# Mutating an antibody Fv against a Bacillaceae DUF1798 protein

The surface covered by this antibody Fv lay mostly on the helices of its target, a DUF1798 domain-containing protein from Bacillaceae. It combined acidic side chains with tyrosines, histidines and exposed nonpolar residues.

Target sequence: MELITSSKELLTLLEECMERFNKHEVKPEKTEEYFFNQVKPSFERATTSIQIWKPLANDWIIKNKPKYIHVTQLDSTIEHIEQVVLQSFYRDINRQRFYNLHHSVEYVVESILDEMESED

Starting Fv sequence: VH: EVQLVQSGAEVKKPGESLKISCKGSGYTSTKNAIGWVRQMPGKGLEWMGDINPNYGIIYYSEKFKVQVTISADKSISTAYLQWSSLKASDTAMYYCARSKKGLRTARAYWGQGTLVTVSS VL: DIVMTQTPLSLSVTPGQPASISCRSSQSLPIFFPDPGYHWYLQKPGQSPQLLIYEVSKRFEGVPDRFSGSGSGTDFTLKISRVEAEDVGVYYCMQAAQFPRTFGQGTKVEIK

Structure prediction before any mutation:
């Protein structure tokens, strides 16, 4: 599994989370049905994507030593992905905090893709 | 060279709808965020929101999120700012601005501005 | 929201003299990434804003070396070593380290 492909999958997941967060203004009731039918499948998809992406990103950062990304950021990025997924469903944080968590992940993932792309 | 060309000045009445545009050219990627900035007459700059057109991700200022809609059409490299019902207090200059690869959040490129005048 | 406070709000400078503009953030911004999200813009009369300094101290393309930026924590400074007639306009600092993005009030620079 290539780093480019797994990075793009994470960005797709982030887009879905942002759409979900913006779609509903009211906090949902935290029921077992909501968890098992809605939350859990998305969280498992995120966990699977992270398991593929993290070692690839780690190896790439160690080898290429990009200017704006350090390997020490990967654990916090993963934690932020998990929070973005959960909070897109539960909305226990305000919009500004959700935006900042989402952007922190997008920044790292897009920086990797930018370094791998040829662009002027 | 990168250029951002905005739609022309508008004179509107309260209650009317409006959609203004920002068309980009001279770049090979549409993934960089495009932001909208308001400048009321004789006043400073206010951030309204950002859109990442590649993923459809929109970050709104809380002040503006219920007043405007930000959107983009990636196929024609165009971002939009839209009101469903204008108010006299919407009278202002509106700029679009875009980041450049490697500059992160700095707005390297600015449109010429669109003057919106709302008066009875 | 992070408030960016500029001082002075207005500055009248004899050509060839230095100028200094301060920008203070209401809180220390977290440095989640290696580059800080502090930028400076100039809006010349009748024009769109233009980027001068990004990431505290880096000059954008085509910006003369008489412009310099510095700062850390909550205190940031833009300096012009020798003001020229073409430097007239309103200078804005901006933080983009977190949402919402915020600008300072602006500093109007004019020639006496």
């Amino acid at each position: 599994m290539e780093l480019i492909t797994s990075s793009k999958e994470l960005l797709t997941l982030l887009e879905e989370c942002m759409e979900r967060f913006n779609k509903h203004e009211v906090k949902p009731e935290k029921t077992e049905e909501y968890f098992f039918n809605q939350v859990k499948p998305s969280f498992e998809r995120a966990t699977t994507s992270i398991q593929i992406w993290k070692p690839l990103a780690n190896d790439w950062i160690i080898k290429n030593k990009p200017k704006y990304i350090h390997v020490t950021q990967l654990d916090s990025t993963i934690e932020h992905i998990e929070q973005v997924v959960l909070q897109s469903f539960y909305r226990d944080i305000n919009r500004q905090r959700f935006y900042n968590l989402h952007h922190s992940v997008e920044y790292v993932v897009e920086s990797i893709l930018d370094e791998m792309e040829s662009e002027d | 060279e990168v250029q951002l060309v905005q739609s022309g000045a508008e004179v509107k009445k309260p209650g009317e709808s409006l959609k203004i545009s920002c068309k980009g050219s001279g770049y090979t990627s549409t993934k960089n965020a495009i932001g909208w900035v308001r400048q009321m007459p004789g006043k400073g700059l206010e951030w309204m929101g950002d859109i990442n057109p590649n993923y459809g991700i929109i970050y709104y200022s809380e002040k503006f999120k219920v007043q405007v809609t930000i959107s983009a059409d990636k196929s024609i490299s165009t971002a939009y700012l839209q009101w469903s019902s204008l108010k006299a207090s919407d009278t202002a200059m509106y700029y679009c601005a875009r980041s450049k690869k490697g500059l992160r959040t700095a707005r390297a490129y600015w449109g010429q501005g669109t003057l919106v005048t709302v008066s009875s | 929201d992070i408030v960016m406070t500029q001082t002075p709000l207005s500055l009248s400078v004899t050509p060839g003299q230095p100028a200094s503009i301060s920008c203070r953030s209401s809180q220390s911004l977290p440095i989640f990434f290696p580059d800080p999200g502090y930028h400076w813009y100039l809006q010349k009369p009748g024009q769109s804003p233009q980027l001068l300094i990004y990431e505290v101290s880096k000059r954008f393309e085509g910006v003369p070396d008489r412009f310099s930026g510095s700062g850390s924590g909550t205190d940031f400074t833009l300096k012009i070593s020798r003001v020229e007639a073409e430097d007239v306009g309103v200078y804005y600092c901006m933080q983009a380290a977190q949402f919402p993005r915020t600008f300072g009030q602006g500093t109007k620079v004019e020639i006496k």

Residues were numbered sequentially along each chain. At the start, the heavy chain covered target L11, E15 and M18 and reached the acidic series E106, E110 and D114. The light chain lay against target Y68, N100 and Y107, and both chains met target Y99 and H103. All structures and binding outcomes here were predictions from modeled complexes, not measurements. Each step mutated the parent sequence, meaning the best design up to that point, and was compared with it.

## Step 1: Heavy-chain Y55R and I57Y

Heavy-chain Y55 rested on target L11 and E110, and I57 on target E15 and H102. In the model, Y55R with I57Y appeared to leave the Fv better at binding, and both entered the parent sequence. R55 touched only target L11, and heavy-chain N52 lost its hydrogen bond to target E110, but Y57 spread across target E15, M18, H102 and E106. That wider coverage may have helped, although neither mutation was tested alone.

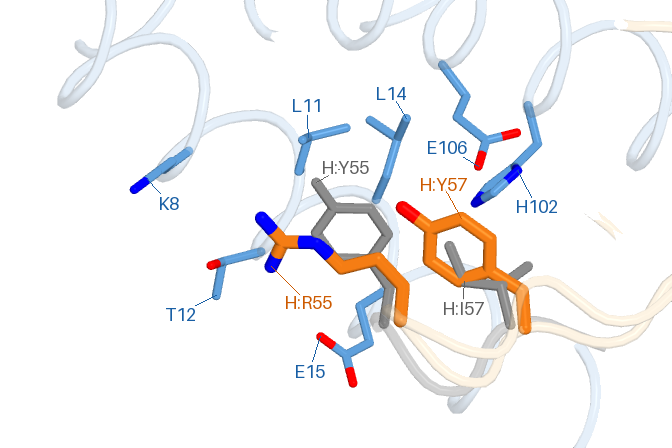
Heavy-chain Y55R and I57Y near target L11, E15, H102 and E106, with old side chains gray, new ones orange and target residues blue. These views use one predicted model apiece and draw its polar contacts as dashes; the text follows the consensus of the predictions, so the two can differ.

## Step 2: Heavy-chain Y57L

Y57L replaced the ring covering target E15, M18, H102 and E106 with a branched hydrocarbon. The mutation was notable because it greatly impaired predicted binding. The Fv could not be placed reliably, perhaps because leucine offered nothing polar to the neighboring glutamates.

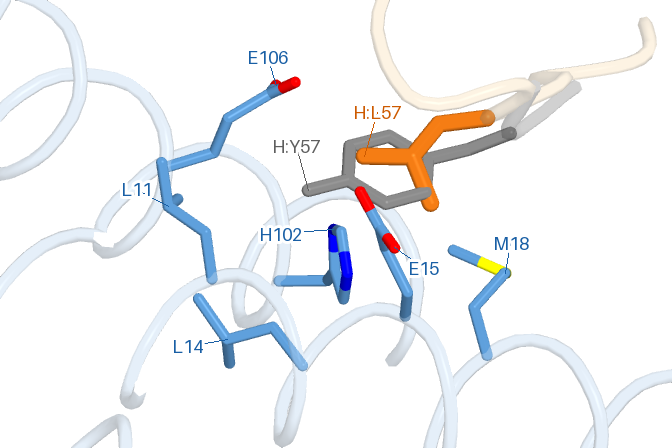
Heavy-chain Y57L beside target E15, M18, H102 and E106.

## Step 3: Heavy-chain Y59W

Heavy-chain Y59 lay against target M18, Y99 and H103 and hydrogen-bonded to target H102 and E106. With Y59W installed, the Fv was predicted to be an inferior binder. Its new contacts were uncertain, but the bulkier ring probably could not reproduce the bonds of the tyrosine hydroxyl.

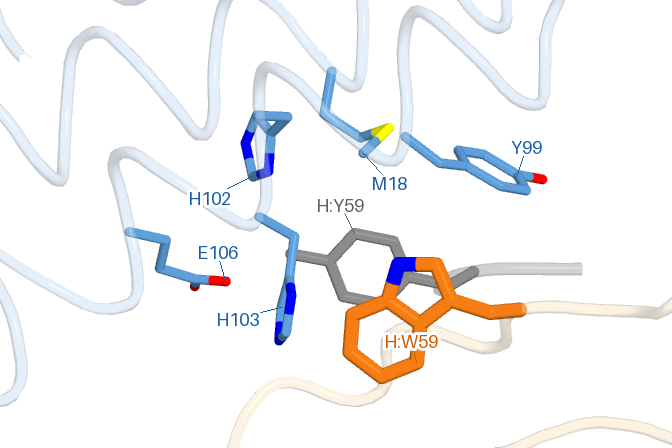
Heavy-chain Y59W among target M18, Y99, H102, H103 and E106.

## Step 4: Heavy-chain Y57K

Y57K put a positive charge where tyrosine had met target E15, M18, H102 and E106. The effect on computed binding was strongly negative, and no dependable arrangement emerged. Opposite charge alone was apparently insufficient, possibly because a long, flexible lysine fitted this site poorly.

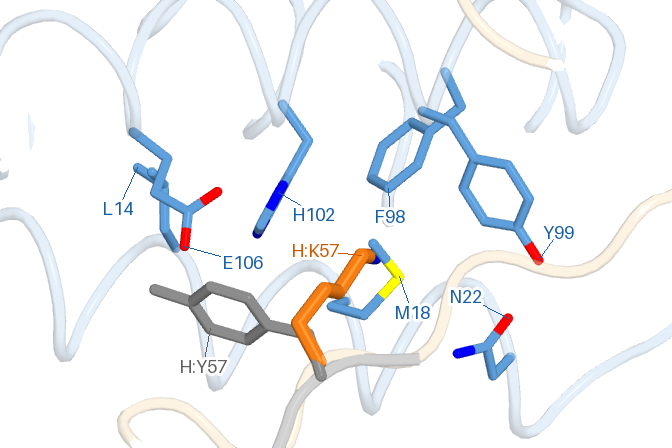
Heavy-chain Y57K, overlaid on the parent complex, near target M18, H102 and E106.

## Step 5: Light-chain F99Q

Light-chain F99 nestled against target Y99, N100 and H103, with a backbone hydrogen bond to N100. In the model, F99Q appeared to leave the Fv far worse at binding. The resulting complex was poorly defined, suggesting that a flexible amide could not replace a flat ring among the target's aromatic side chains.

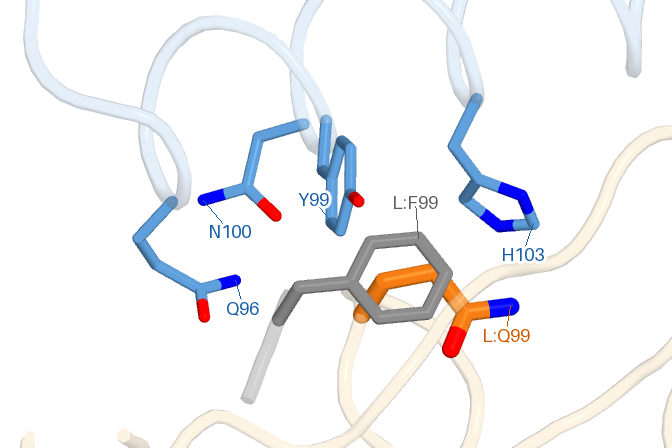
Light-chain F99Q facing target Q96, Y99, N100 and H103.

## Step 6: Heavy-chain Y59I and light-chain F32Q

Heavy-chain Y59I removed the tyrosine bonded to target H102 and E106, while light-chain F32Q removed a ring touching target H80 and S104. The pair deserved attention because it impaired predicted binding. No trustworthy contacts could be read. Losing the tyrosine was a plausible cause, given step 3, but either mutation could have contributed.

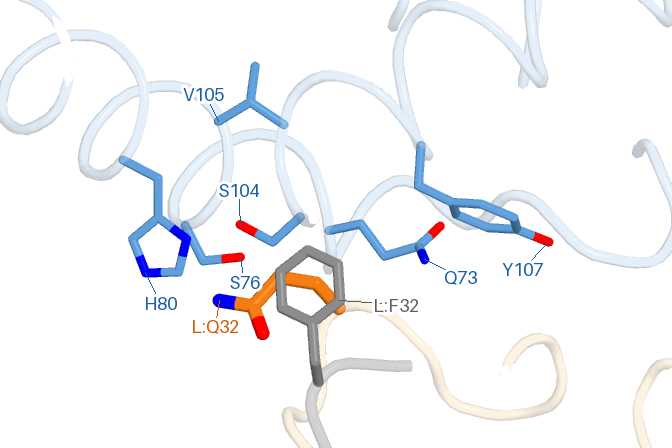
Light-chain F32Q near target Q73, H80, S104 and Y107.

## Step 7: Heavy-chain Y57S

Y57S exchanged the ring spanning target E15, M18, H102 and E106 for a small side chain that still bore a hydroxyl. With serine installed, the Fv was predicted to be a superior binder and became the parent sequence.

S57 hydrogen-bonded to target E106, and heavy-chain N52 and N54 gained hydrogen bonds to target E110, although light-chain F32 left target H80. Broad packing at position 57 thus seemed dispensable. Serine and tyrosine both outperformed leucine and lysine, suggesting that an uncharged, hydroxyl-bearing residue suited this acidic site. The smaller serine may also have let the loop settle more closely.

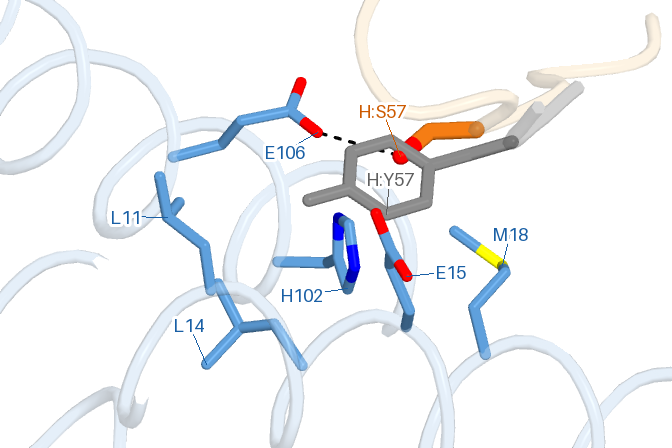
Heavy-chain Y57S beside target E15, M18, H102 and E106.

## Step 8: Light-chain F99N

F99N substituted a short amide for the ring lying on target Y99, N100 and H103. Its effect on modeled binding was sharply negative. The position of the Fv became uncertain, and asparagine, like glutamine, probably supplied too little nonpolar surface.

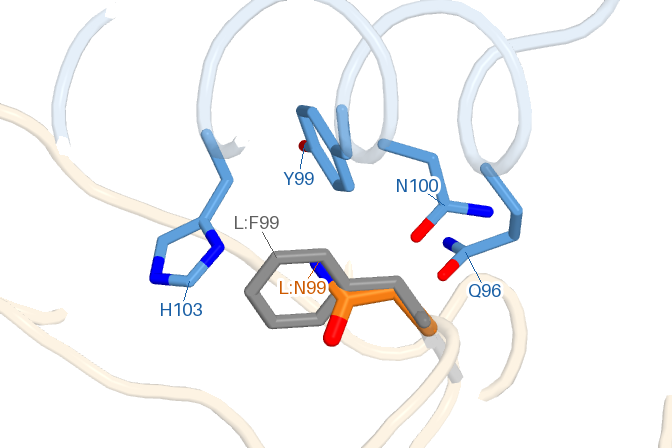
Light-chain F99N, overlaid on the parent complex, with target Q96, Y99, N100 and H103.

## Step 9: Light-chain F99P and P100N

Light-chain F99 contacted target Y99, N100 and H103, while the adjacent P100 leaned on target Q96. In the model, F99P with P100N appeared to leave the Fv much worse at binding, without a settled orientation. Shifting the proline may have distorted the loop just as the aromatic ring was lost, but these effects could not be separated.

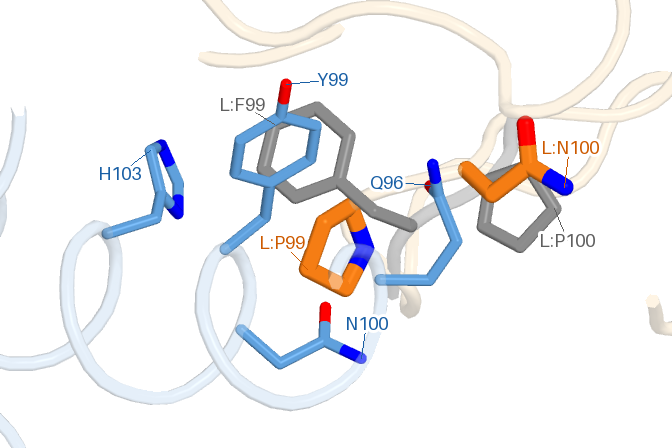
Light-chain F99P and P100N, overlaid on the parent complex, near target Q96, Y99, N100 and H103.

## Step 10: Heavy-chain Y59W and light-chain F32H

Heavy-chain Y59 still bonded to target H102 and E106, whereas light-chain F32 now only grazed target Q73. Combining Y59W with F32H was instructive because it severely impaired predicted binding. The new contacts could not be established. Tryptophan probably contributed, as in step 3, but the parent sequence had changed since then, so the larger loss could not be assigned to F32H.

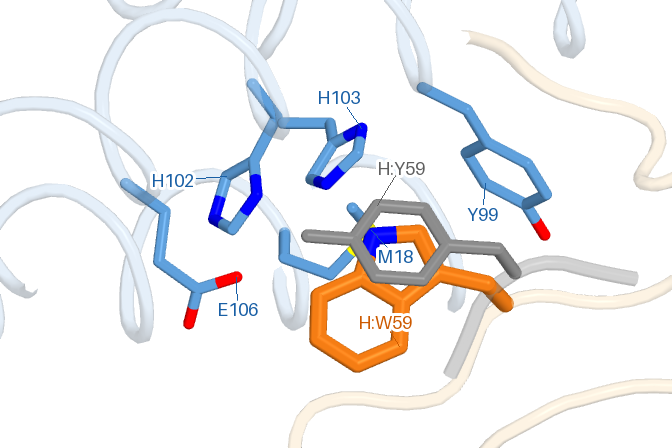
Heavy-chain Y59W with target M18, Y99, H102, H103 and E106.

## Step 11: Heavy-chain R104F and light-chain Q98L

Heavy-chain R104 lay against target Y107, and light-chain Q98 brushed target N100. With R104F and Q98L installed, the Fv was expected to be an inferior binder. F104 kept the contact with target Y107 and L98 settled on target N100, but heavy-chain N54 lost its hydrogen bond to target E110. Nonpolar packing may have failed to repay the loss of that bond and a positive charge, though neither mutation was isolated.

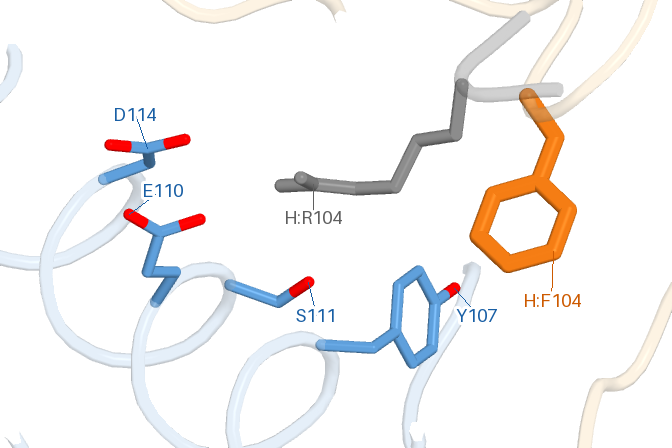
Heavy-chain R104F near target Y107, E110, S111 and D114.

## Step 12: Heavy-chain N52R and R55T

Heavy-chain N52 hydrogen-bonded to target E106 and E110. By now, R55 rested on target L11 and E110 and formed a salt bridge with target E15. The joint effect of N52R and R55T on predicted binding was strongly negative. No reliable geometry remained, perhaps because both mutations disturbed partners of the target's glutamates.

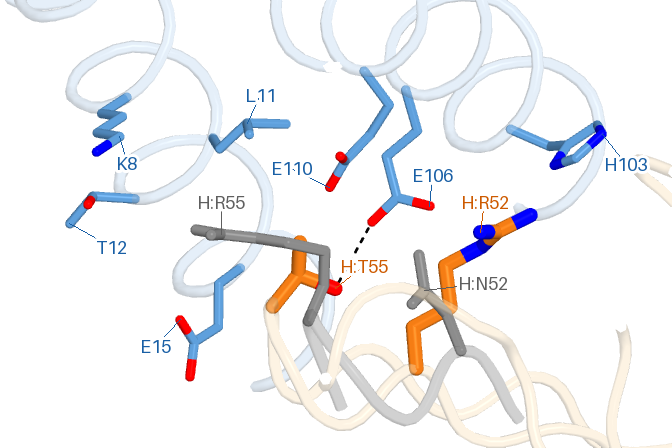
Heavy-chain N52R and R55T near target L11, E15, E106 and E110.

## Step 13: Light-chain D35N

D35N neutralized an aspartate that made only marginal contact with target Y107. In the model, it appeared to leave the Fv far better at binding, and it joined the parent sequence. N35 had no persistent target partner, so direct contacts did not explain the gain. Removing a negative charge while preserving shape may have eased longer-range repulsion from the acidic target.

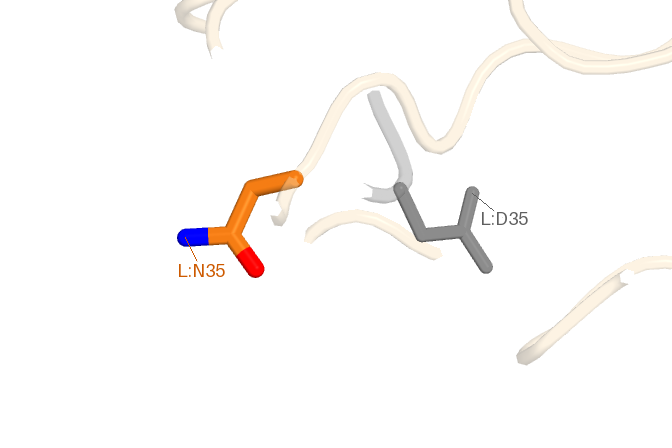
Light-chain D35N, with the earlier Fv overlaid on the new complex and no target residue close enough to draw.

## Step 14: Light-chain F99E

Light-chain F99 now touched target Q96 as well as target Y99, N100 and H103. F99E merited a look because it greatly weakened computed binding. The interface was left unresolved. Glutamate removed the ring, like every earlier replacement here, and probably added a cost for burying charge.

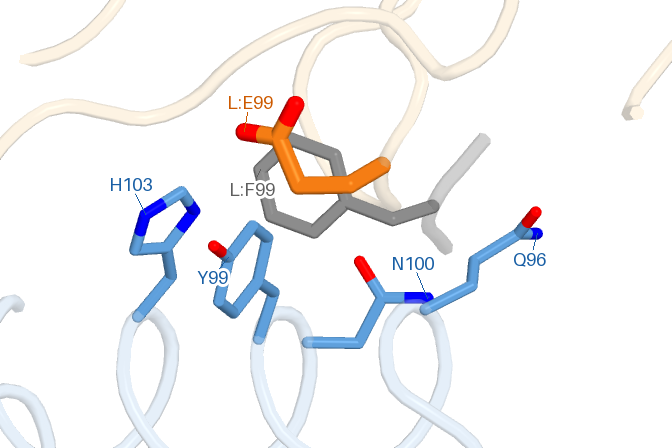
Light-chain F99E opposite target Q96, Y99, N100 and H103.

## Step 15: Heavy-chain N52R

N52R, now made alone, replaced the amide bonded to target E106 and E110. With arginine installed, the Fv was predicted to be a far inferior binder, and its placement was doubtful. Despite its complementary charge, arginine was probably too long for the site. This mutation could therefore have been enough to cause the loss in step 12.

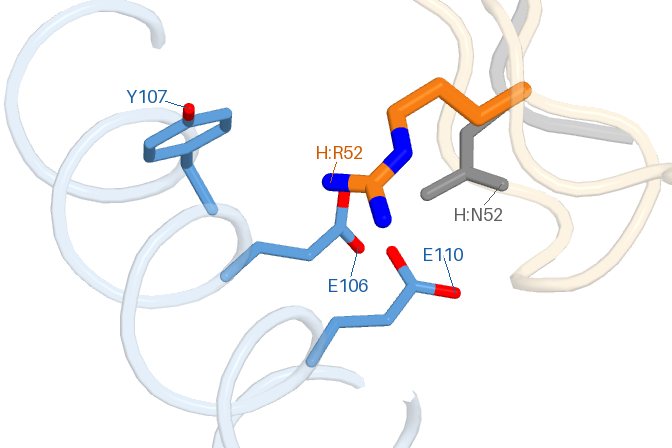
Heavy-chain N52R, overlaid on the parent complex, beside target E106, Y107 and E110.

## Step 16: Heavy-chain R55P

Heavy-chain R55 stretched along target L11, E106 and E110 and paired with the charge of target E15. The effect of R55P on modeled binding was heavily negative. Proline touched target L11 and E15 but could form no salt bridge. Heavy-chain N54 also lost its bond to target E110, and heavy-chain E62 parted from target Q96.

Heavy-chain K31 and K65 gained salt bridges to target E117 and E25, respectively, and heavy-chain I58 gained a backbone hydrogen bond to target N22. These scattered changes suggested a shifted Fv whose new contacts did not compensate for the old.

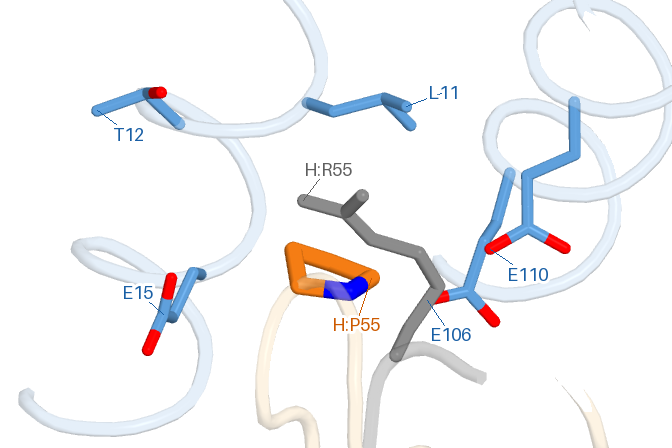
Heavy-chain R55P near target L11, E15, E106 and E110.

## Step 17: Heavy-chain Y59V

Y59V shortened the residue that spanned target M18, Y99 and H103 and bonded to target H102 and E106. In the model, it appeared to leave the Fv far worse at binding, with no clear seat on the target. Valine presumably lacked both the reach and the hydroxyl that this site favored.

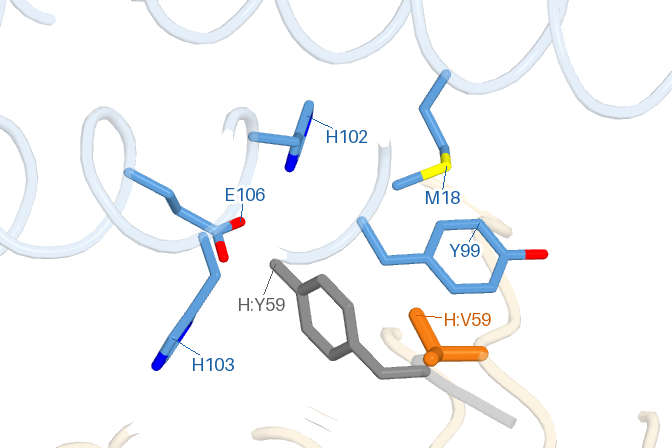
Heavy-chain Y59V among target M18, Y99, H102, H103 and E106.

## The final sequence and the target's preferences

The best design came from step 13 and differed from the start by heavy-chain Y55R and I57S and light-chain D35N. It was predicted to bind far better than the starting Fv, through a confidently modeled interface.

Final Fv sequence: VH: EVQLVQSGAEVKKPGESLKISCKGSGYTSTKNAIGWVRQMPGKGLEWMGDINPNRGSIYYSEKFKVQVTISADKSISTAYLQWSSLKASDTAMYYCARSKKGLRTARAYWGQGTLVTVSS VL: DIVMTQTPLSLSVTPGQPASISCRSSQSLPIFFPNPGYHWYLQKPGQSPQLLIYEVSKRFEGVPDRFSGSGSGTDFTLKISRVEAEDVGVYYCMQAAQFPRTFGQGTKVEIK

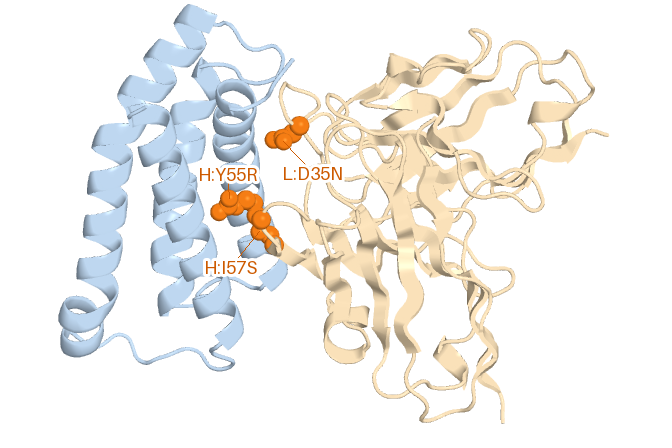
The whole final complex, with the target pale blue, the Fv pale orange and side chains that differ from the start as orange spheres.

The predictions favored aromatic residues against target Y99 and H103: phenylalanine at light-chain 99, and tyrosine at heavy-chain 59, which also bonded to target H102 and E106. Around target E106 and E110, they favored short, neutral hydrogen-bond donors, namely heavy-chain N52 and S57, accompanied by the unmutated N54. Arginine at heavy-chain 55 combined packing on target L11 with a salt bridge to target E15, and a neutral amide was preferred to an acid at light-chain 35.

The models argued against polar or acidic replacements for light-chain F99. In the heavy chain, they disfavored tryptophan or aliphatic residues at 59, proline at 55 and leucine at 57. They also disfavored long cations at heavy-chain 52 and 57, where fit and hydrogen bonding appeared to matter more than opposing the target's charge.